Designing a nanobody against a sea hare globin

The site on this globin from the sea hares (Aplysiidae) poses a problem of shape and polarity. Much of it is helical surface made of alanine, glycine, serine and valine, which offer little side chain to grip, and charged residues lie close by. A binder has to cover this surface while making up for the water it strips from polar groups.

The target sequence: MSLSAAEADLAGKSWAPVFANKDANGDAFLVALFEKFPDSANFFADFKGKSVADIKASPKLRDVSSRIFTRLNEFVNNAADAGKMSAMLSQFAKEHVGFGVGSAQFENVRSMFPGFVASVAAPPAGADAAWTKLFGLIIDALKAAGK

The starting nanobody (VHH): EVQLLESGGGEVQPGGSLRLSCAASGFAFEVYLMSWYRQAPGKQREWVSTILIAGSTYYAESVKGRFTISRDNAKNTLYLQMSSLRAEDTAVYYCAKVDFAKTYPGGNAVDYWGQGTLVTVKP

Modelled complex:
Amino acid sequence: MSLSAAEADLAGKSWAPVFANKDANGDAFLVALFEKFPDSANFFADFKGKSVADIKASPKLRDVSSRIFTRLNEFVNNAADAGKMSAMLSQFAKEHVGFGVGSAQFENVRSMFPGFVASVAAPPAGADAAWTKLFGLIIDALKAAGK
Amino acid sequence: EVQLLESGGGEVQPGGSLRLSCAASGFAFEVYLMSWYRQAPGKQREWVSTILIAGSTYYAESVKGRFTISRDNAKNTLYLQMSSLRAEDTAVYYCAKVDFAKTYPGGNAVDYWGQGTLVTVKP
Repeated sequence: MSLSAAEADLAGKSWAPVFANKDANGDAFLVALFEKFPDSANFFADFKGKSVADIKASPKLRDVSSRIFTRLNEFVNNAADAGKMSAMLSQFAKEHVGFGVGSAQFENVRSMFPGFVASVAAPPAGADAAWTKLFGLIIDALKAAGK
Repeated sequence: EVQLLESGGGEVQPGGSLRLSCAASGFAFEVYLMSWYRQAPGKQREWVSTILIAGSTYYAESVKGRFTISRDNAKNTLYLQMSSLRAEDTAVYYCAKVDFAKTYPGGNAVDYWGQGTLVTVKP
């Protein structure tokens, strides 16, 4: 249902330097995601059918990355609050059913996000497991909504 | 296609300096941490230095204070400035791009290796 207080602390500490420069780091994460999983770009109207080079040059990259990182920041800030997390996960799943985005796309994100965070600034030990669990909650919520 | 092309190796006297370069192409260089490794004859490849996306640098204890890693994202180039070179620094030096899914402190998750450039420190 939520992260433990210790897990949320680890995720928060590892997240803080990433979010402090969210514009640059958000752009970088999306570029790396689309390099590793090119089909992921097709779920964004602004990027469908575009090469990574074209996406890097697009002014829309910042708009998309900012929305994604702002929403993830909300999850991180509430990760240990079981009531808030339950409500946020339910709402997140409802939104993504409407977009046709499912759990498989977020499994791709889960596979690389801890490594990305570590490449920005050295995280505390255990942060990778905390991120894996946080994305696991998101994935489970999408699966429960039939995605 | 990912390519990593090292250059700048050569022979040098003890106490000398060399600057290695690694020209990267085929990927968005600026969004990855980058590392140098080396392999002395008859030994396993060992980690030398890493530079993170935000510019923080890390060094193996054996090279701290003598080697400086840097990057130029506009030129897609990684550098290793080596000074106070010793005979034990003789090795083939490799540029490495990491895989985020395998990134750990200590540099164990290499995605692609360069071809290497030989550094020989004369006795």

All structures and outcomes here come from computation, and none has been measured in an assay. Residues are numbered sequentially along each chain, without an antibody numbering scheme, and mutations always refer to the binder.

All three binding loops meet the target in the starting model. In CDR1, binder Val31 rests on target Ala28, Val31 and Ala32. Binder Tyr32 and the backbone of binder Ala28 hydrogen-bond to target Glu35, and binder Glu30 forms a salt bridge with target Lys56. Binder Leu33 in CDR1, Leu52 and Ile53 in CDR2, and Phe100 in CDR3 gather around target Ser119, while binder Asp99 pairs with target Lys36.

1. F27L, I53N and F100L together are predicted to weaken binding greatly relative to the starting design. Binder Phe27 only grazes target Glu35, but Ile53 and Phe100 both lie against target Phe116 and Ser119. The variant has no reliable pose. Lost nonpolar packing is a plausible cause, though no single mutation can be blamed.

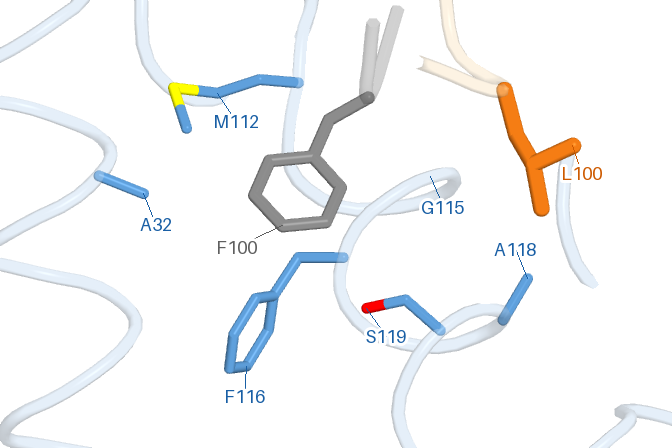
F100L is shown with the old side chain in gray, the new one in orange, and target residues including Met112, Phe116 and Ser119 in blue. In every panel, a dashed line is a polar contact in that particular model; only those that persist from model to model count as bonds in the text.

2. With I53L and F100S, predicted affinity falls steeply. The model cannot place this variant with confidence. Leucine preserves the nonpolar character of binder position 53, so the likelier cause is serine, which is too small to cover target Ala32, Met112 and Phe116 as the phenylalanine ring does.

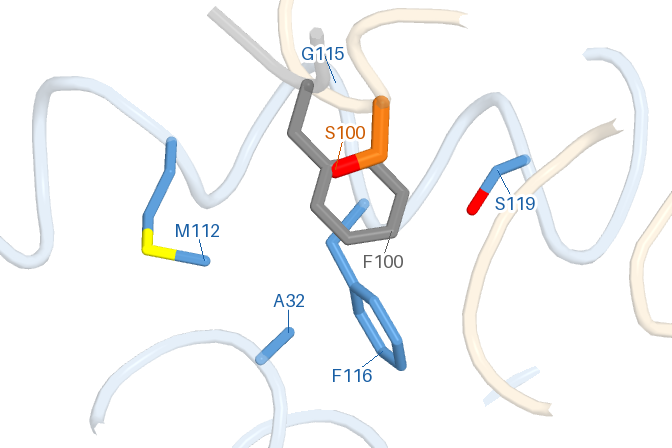
F100S is shown beside target Ala32, Met112, Gly115, Phe116 and Ser119.

3. The variant with A28S, V31L and I53L comes out far behind the starting design in the prediction. The original residues touch both the target helix around Ala32 and the region of target Ser119, and no dependable pose shows what their replacements do. Leucine might crowd the patch that binder Val31 occupies.

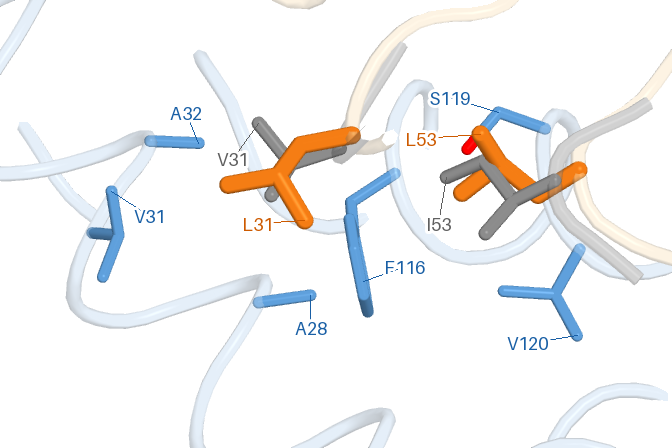
I53L and V31L are shown with target Ala28, Val31, Ala32, Phe116 and Ser119.

4. A54N and A101P make the modelled interaction much stronger. Both alanines scarcely reach the target. Binder Asn54 now hydrogen-bonds to the backbone of target Val120 through its own backbone and side chain, while Pro101 lies against target Gly115, Ala118 and Ser119. Proline may also stiffen CDR3. Nearby, binder Phe100 trades target Phe116 and Ser119 for Lys36, and binder Tyr104 reaches target Ala122. Both mutations enter the best design so far, with their separate shares unknown.

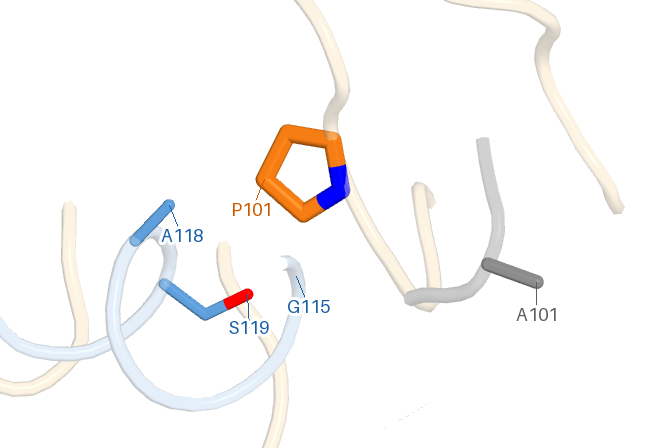
A101P is shown against target Gly115, Ala118 and Ser119.

5. For F27V and I53R, the predicted effect is negative. Binder position 27 stays at the margin. Arg53 keeps isoleucine's contacts with target Ser119 and Val120 and adds a hydrogen bond to target Asn25, so contacts alone do not explain the loss. Partly burying a charge may cost more than that bond returns.

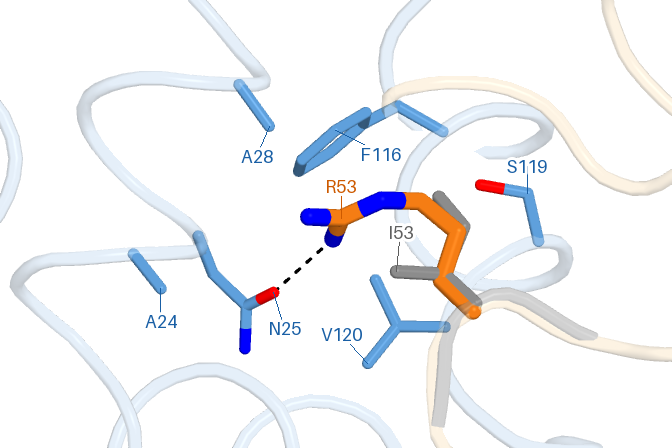
I53R is shown with target Asn25, Phe116, Ser119 and Val120.

6. V31T and N54D are predicted to weaken binding sharply. No trustworthy pose emerges, but chemistry suggests two explanations. Threonine brings a hydroxyl to the nonpolar patch under binder Val31. Aspartate lacks the amide with which binder Asn54 can donate a hydrogen bond to the backbone of target Val120.

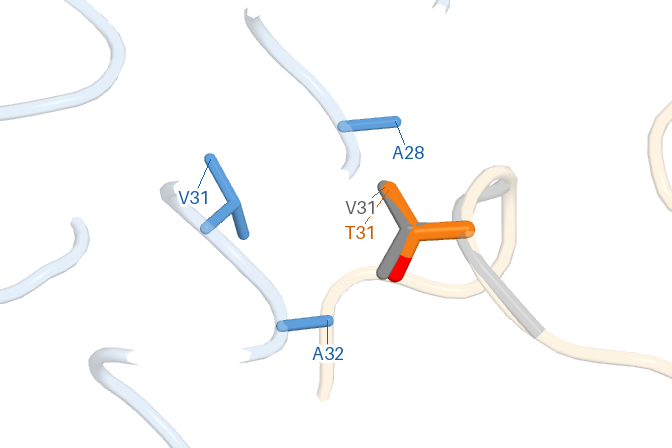
V31T is shown beside target Ala28, Val31 and Ala32.

7. With A28S and I53L, predicted affinity rises. Binder Ser28 keeps alanine's backbone bond to target Glu35 and adds side-chain hydrogen bonds to target Glu35 and Lys56, a plausible source of the gain. Leu53 meets target Ser119 and Val120 just as isoleucine does. Both mutations are carried forward. Their presence in variant 3 casts suspicion on V31L there, although the surrounding sequence differs.

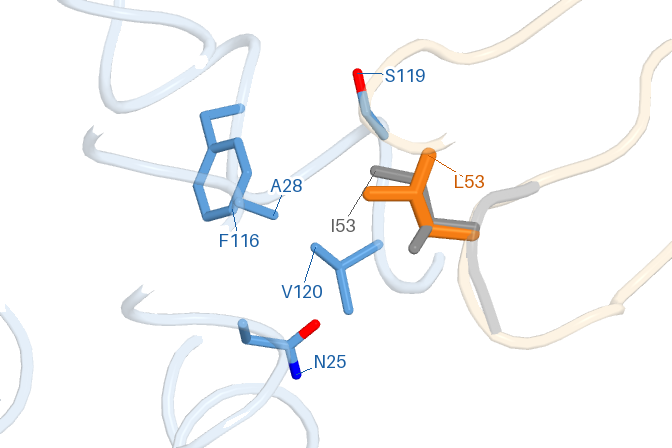
I53L is shown among target Asn25, Ala28, Phe116, Ser119 and Val120.

8. L52M and N54D leave the modelled interaction far weaker than in the best design so far. Binder Leu52 and Asn54 together hold the target from Ser119 to Ala122, where a helix gives way to a loop. Neither replacement keeps a stable contact, and the nanobody shifts position. N54D again accompanies a large loss, but it is not tested alone.

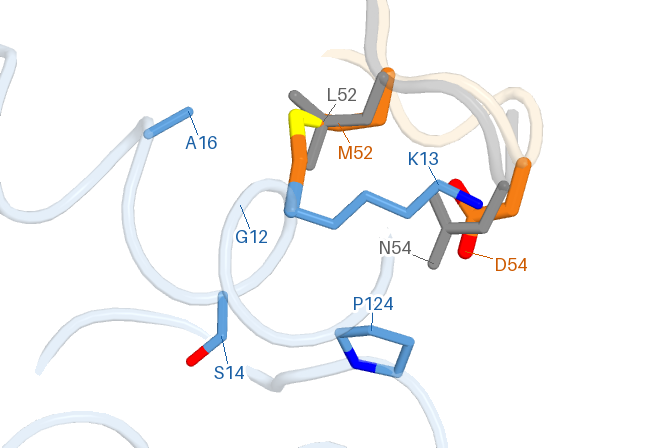
L52M and N54D are shown with target Gly12, Lys13, Ser14, Ala16 and Pro124.

9. The predicted effect of V31F, D99K and P101K is strongly negative. Despite its size, binder Phe31 loses valine's contact with target Ala32. Lys99 gives up aspartate's faint contact with target Lys36, perhaps through charge repulsion, and Lys101 only brushes target Gly115, where proline sits closely. Any of the three could contribute.

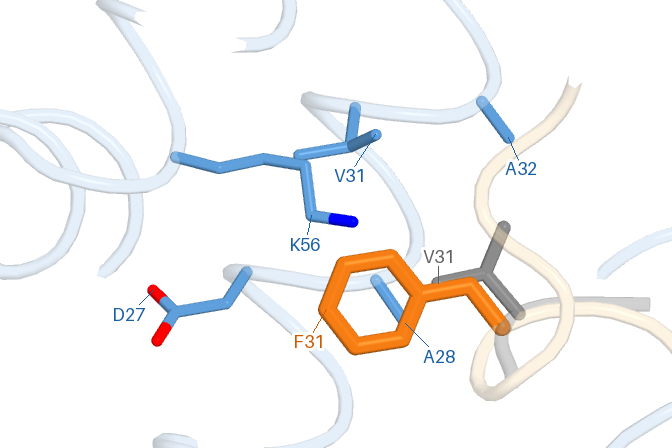
V31F is shown near target Asp27, Ala28, Val31, Ala32 and Lys56.

10. L33P and Y104L put the variant behind in the prediction. Binder Pro33 retains leucine's contact with target Ser119, and Leu104 settles on target Ala118 and Ala122, whereas Tyr104 has no lasting contact in the best design so far. These contacts do not account for the decline. Proline may strain the backbone at the end of CDR1.

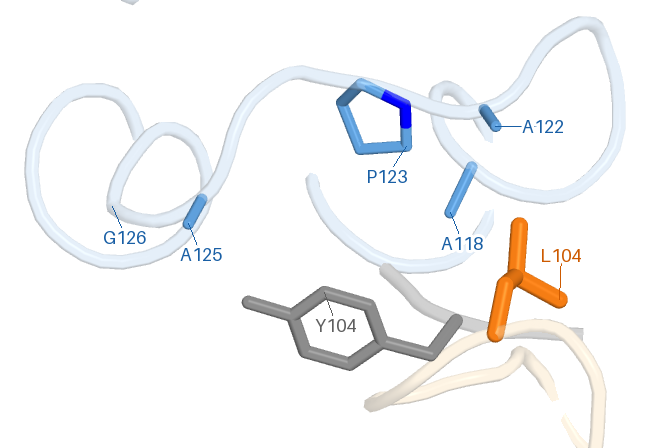
Y104L is shown beside target Ala118, Ala122 and Pro123.

11. With L53F and F100R, predicted affinity falls a long way. Binder Leu53 fits against target Ser119 and Val120, and Phe100 against target Lys36 and Met112, but the variant's placement is uncertain. A ring may be too bulky at position 53, or arginine may be unwelcome beside the target's lysine.

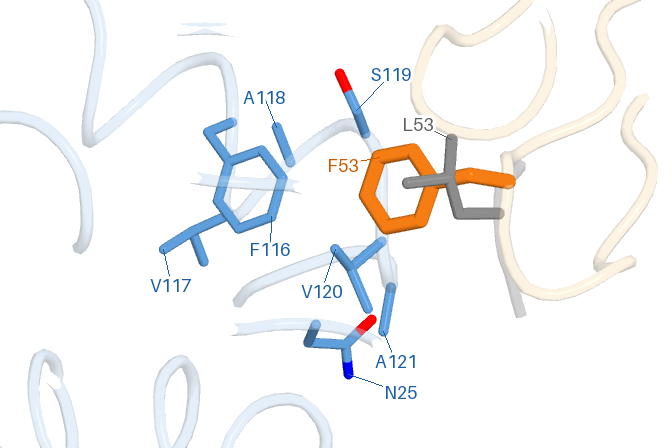
L53F is shown with target Asn25 and the stretch from Phe116 to Ala121.

12. L33A, D99T and N108D are predicted to strengthen binding. Binder Ala33 still touches target Ser119, and position 108 has no persistent contact before or after. Thr99 lightly meets target Gly115, Phe116 and Ser119, where aspartate only grazes target Lys36. Binder Phe100 moves from target Lys36 and Met112 to Pro114 and Ala118, and binder Asn54 loses its side-chain bond to target Val120. The gain may come from CDR3 settling differently, and all three mutations are kept.

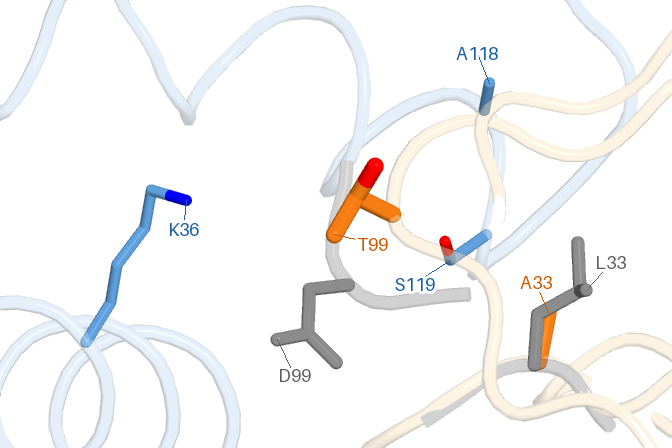
D99T and L33A are shown with target Lys36, Ala118 and Ser119.

13. With N54S, T99L and P101A, the modelled interaction gets much weaker. Binder Ser54 hydrogen-bonds to target Val120 but lacks asparagine's packing on target Val120 and Ala121. Leu99 turns to target Lys36, Ala101 loses proline's contact with target Ser119, and binder Phe100 leaves target Pro114 and Ala118. Poorer packing across both loops probably outweighs the added hydrogen bond.

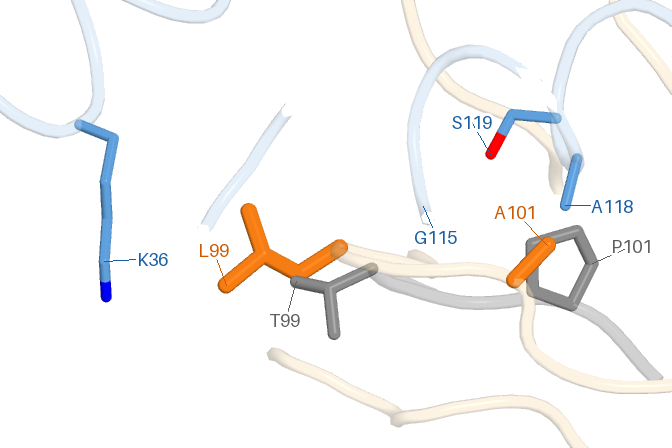
P101A and T99L are shown beside target Lys36, Gly115, Ala118 and Ser119.

14. E30Q and L52Q have a large negative predicted effect. Neutral Gln30 cannot keep glutamate's salt bridge with target Lys56. Gln52 gains a hydrogen bond to the backbone of target Ala118 but loses leucine's contact with target Ala122. The missing charge pair and the cost of burying an amide are both reasonable explanations.

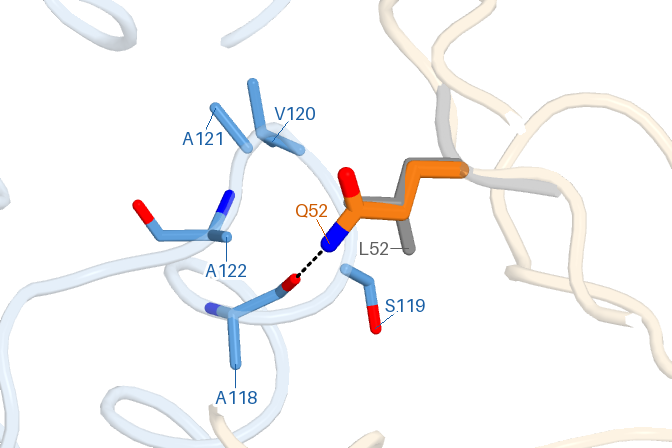
L52Q is shown along the target from Ala118 to Ala122.

15. The variant carrying L52N and Y58Q comes out far behind in the prediction. Binder Asn52 bonds to the backbone of target Ala118 and Ser119 while giving up leucine's packing on target Ala121 and Ala122. Gln58 loses tyrosine's light touch on target Ala122, and binder Pro101 slips off target Ser119. As in variant 14, hydrogen bonds at position 52 seem a poor exchange for nonpolar coverage.

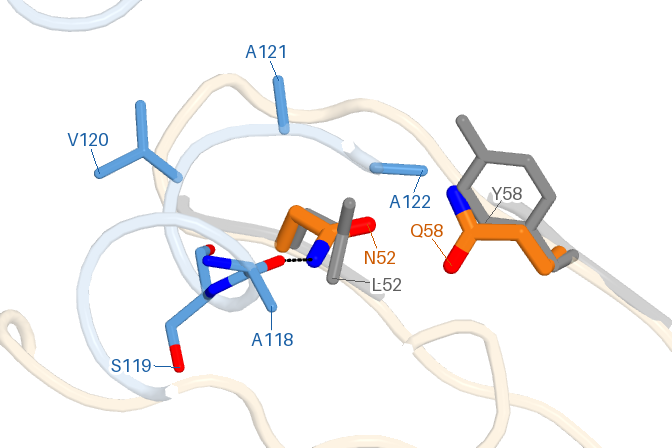
L52N and Y58Q are shown with target residues Ala118 through Ala122.

16. E30W, V31M and Y58M are predicted to weaken binding severely. With no credible pose, the cause has to be inferred. Tryptophan cannot replace the salt bridge from binder Glu30 to target Lys56, and methionine may fit poorly where the compact binder Val31 sits. Binder Tyr58 has little contact to lose.

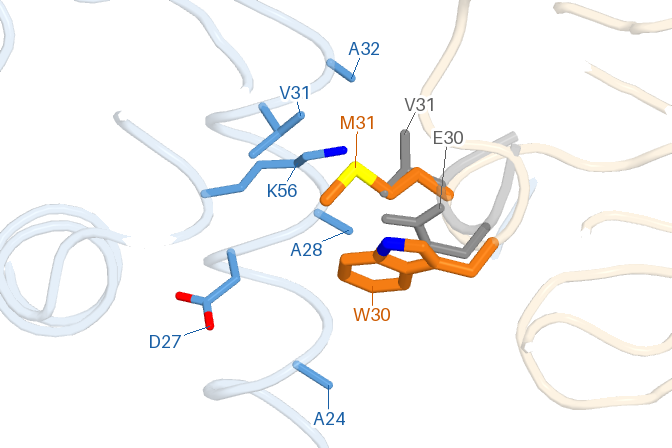
V31M and E30W are shown near target Ala28, Val31, Ala32 and Lys56.

The best design overall is variant 12, which carries A28S, L33A, I53L, A54N, D99T, A101P and N108D. Its interface is modelled with confidence, and its predicted binding is much stronger than that of the starting nanobody.

The final sequence: EVQLLESGGGEVQPGGSLRLSCAASGFSFEVYAMSWYRQAPGKQREWVSTILLNGSTYYAESVKGRFTISRDNAKNTLYLQMSSLRAEDTAVYYCAKVTFPKTYPGGDAVDYWGQGTLVTVKP

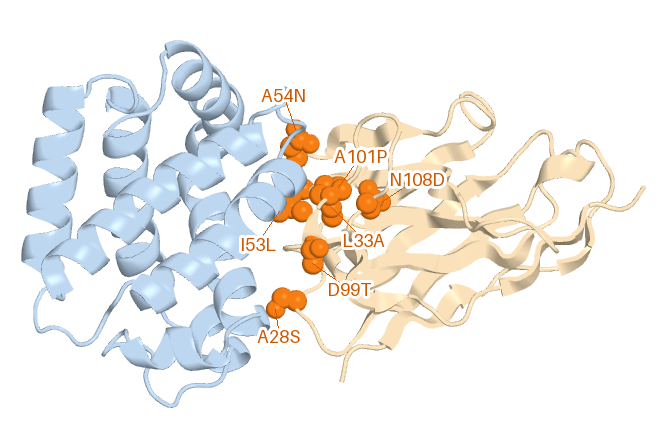
The whole final complex is shown with the target in pale blue, the binder in pale orange, and side chains that differ from the start as orange spheres.

The predictions favor a binder that holds two neighbouring parts of this target. On the CDR1 side, they favor a compact valine at binder position 31 against target Ala28, Val31 and Ala32. Polar partners surround it: binder Ser28 and Tyr32 hydrogen-bond to target Glu35, and the negative charge of binder Glu30 meets target Lys56.

Along the target stretch from Pro114 to Ala122, they favor close packing combined with backbone hydrogen bonds. In CDR2 this means aliphatic side chains at 52 and 53 and asparagine at 54, with the backbones of 53 and 54 bonded to target Ser119 and Val120. In CDR3 it means phenylalanine at 100 and proline at 101, accompanied by small residues at binder positions 33 and 99.

The predictions disfavor variants with larger or polar residues at binder position 31, polar residues at 52 or 53, aspartate at 54, or positive charges at 99 to 101, as well as those lacking Glu30 or Phe100. Because every variant combines mutations, these preferences are inferences. Across them, an extra hydrogen bond tends not to help predicted binding when close packing is lost along the way.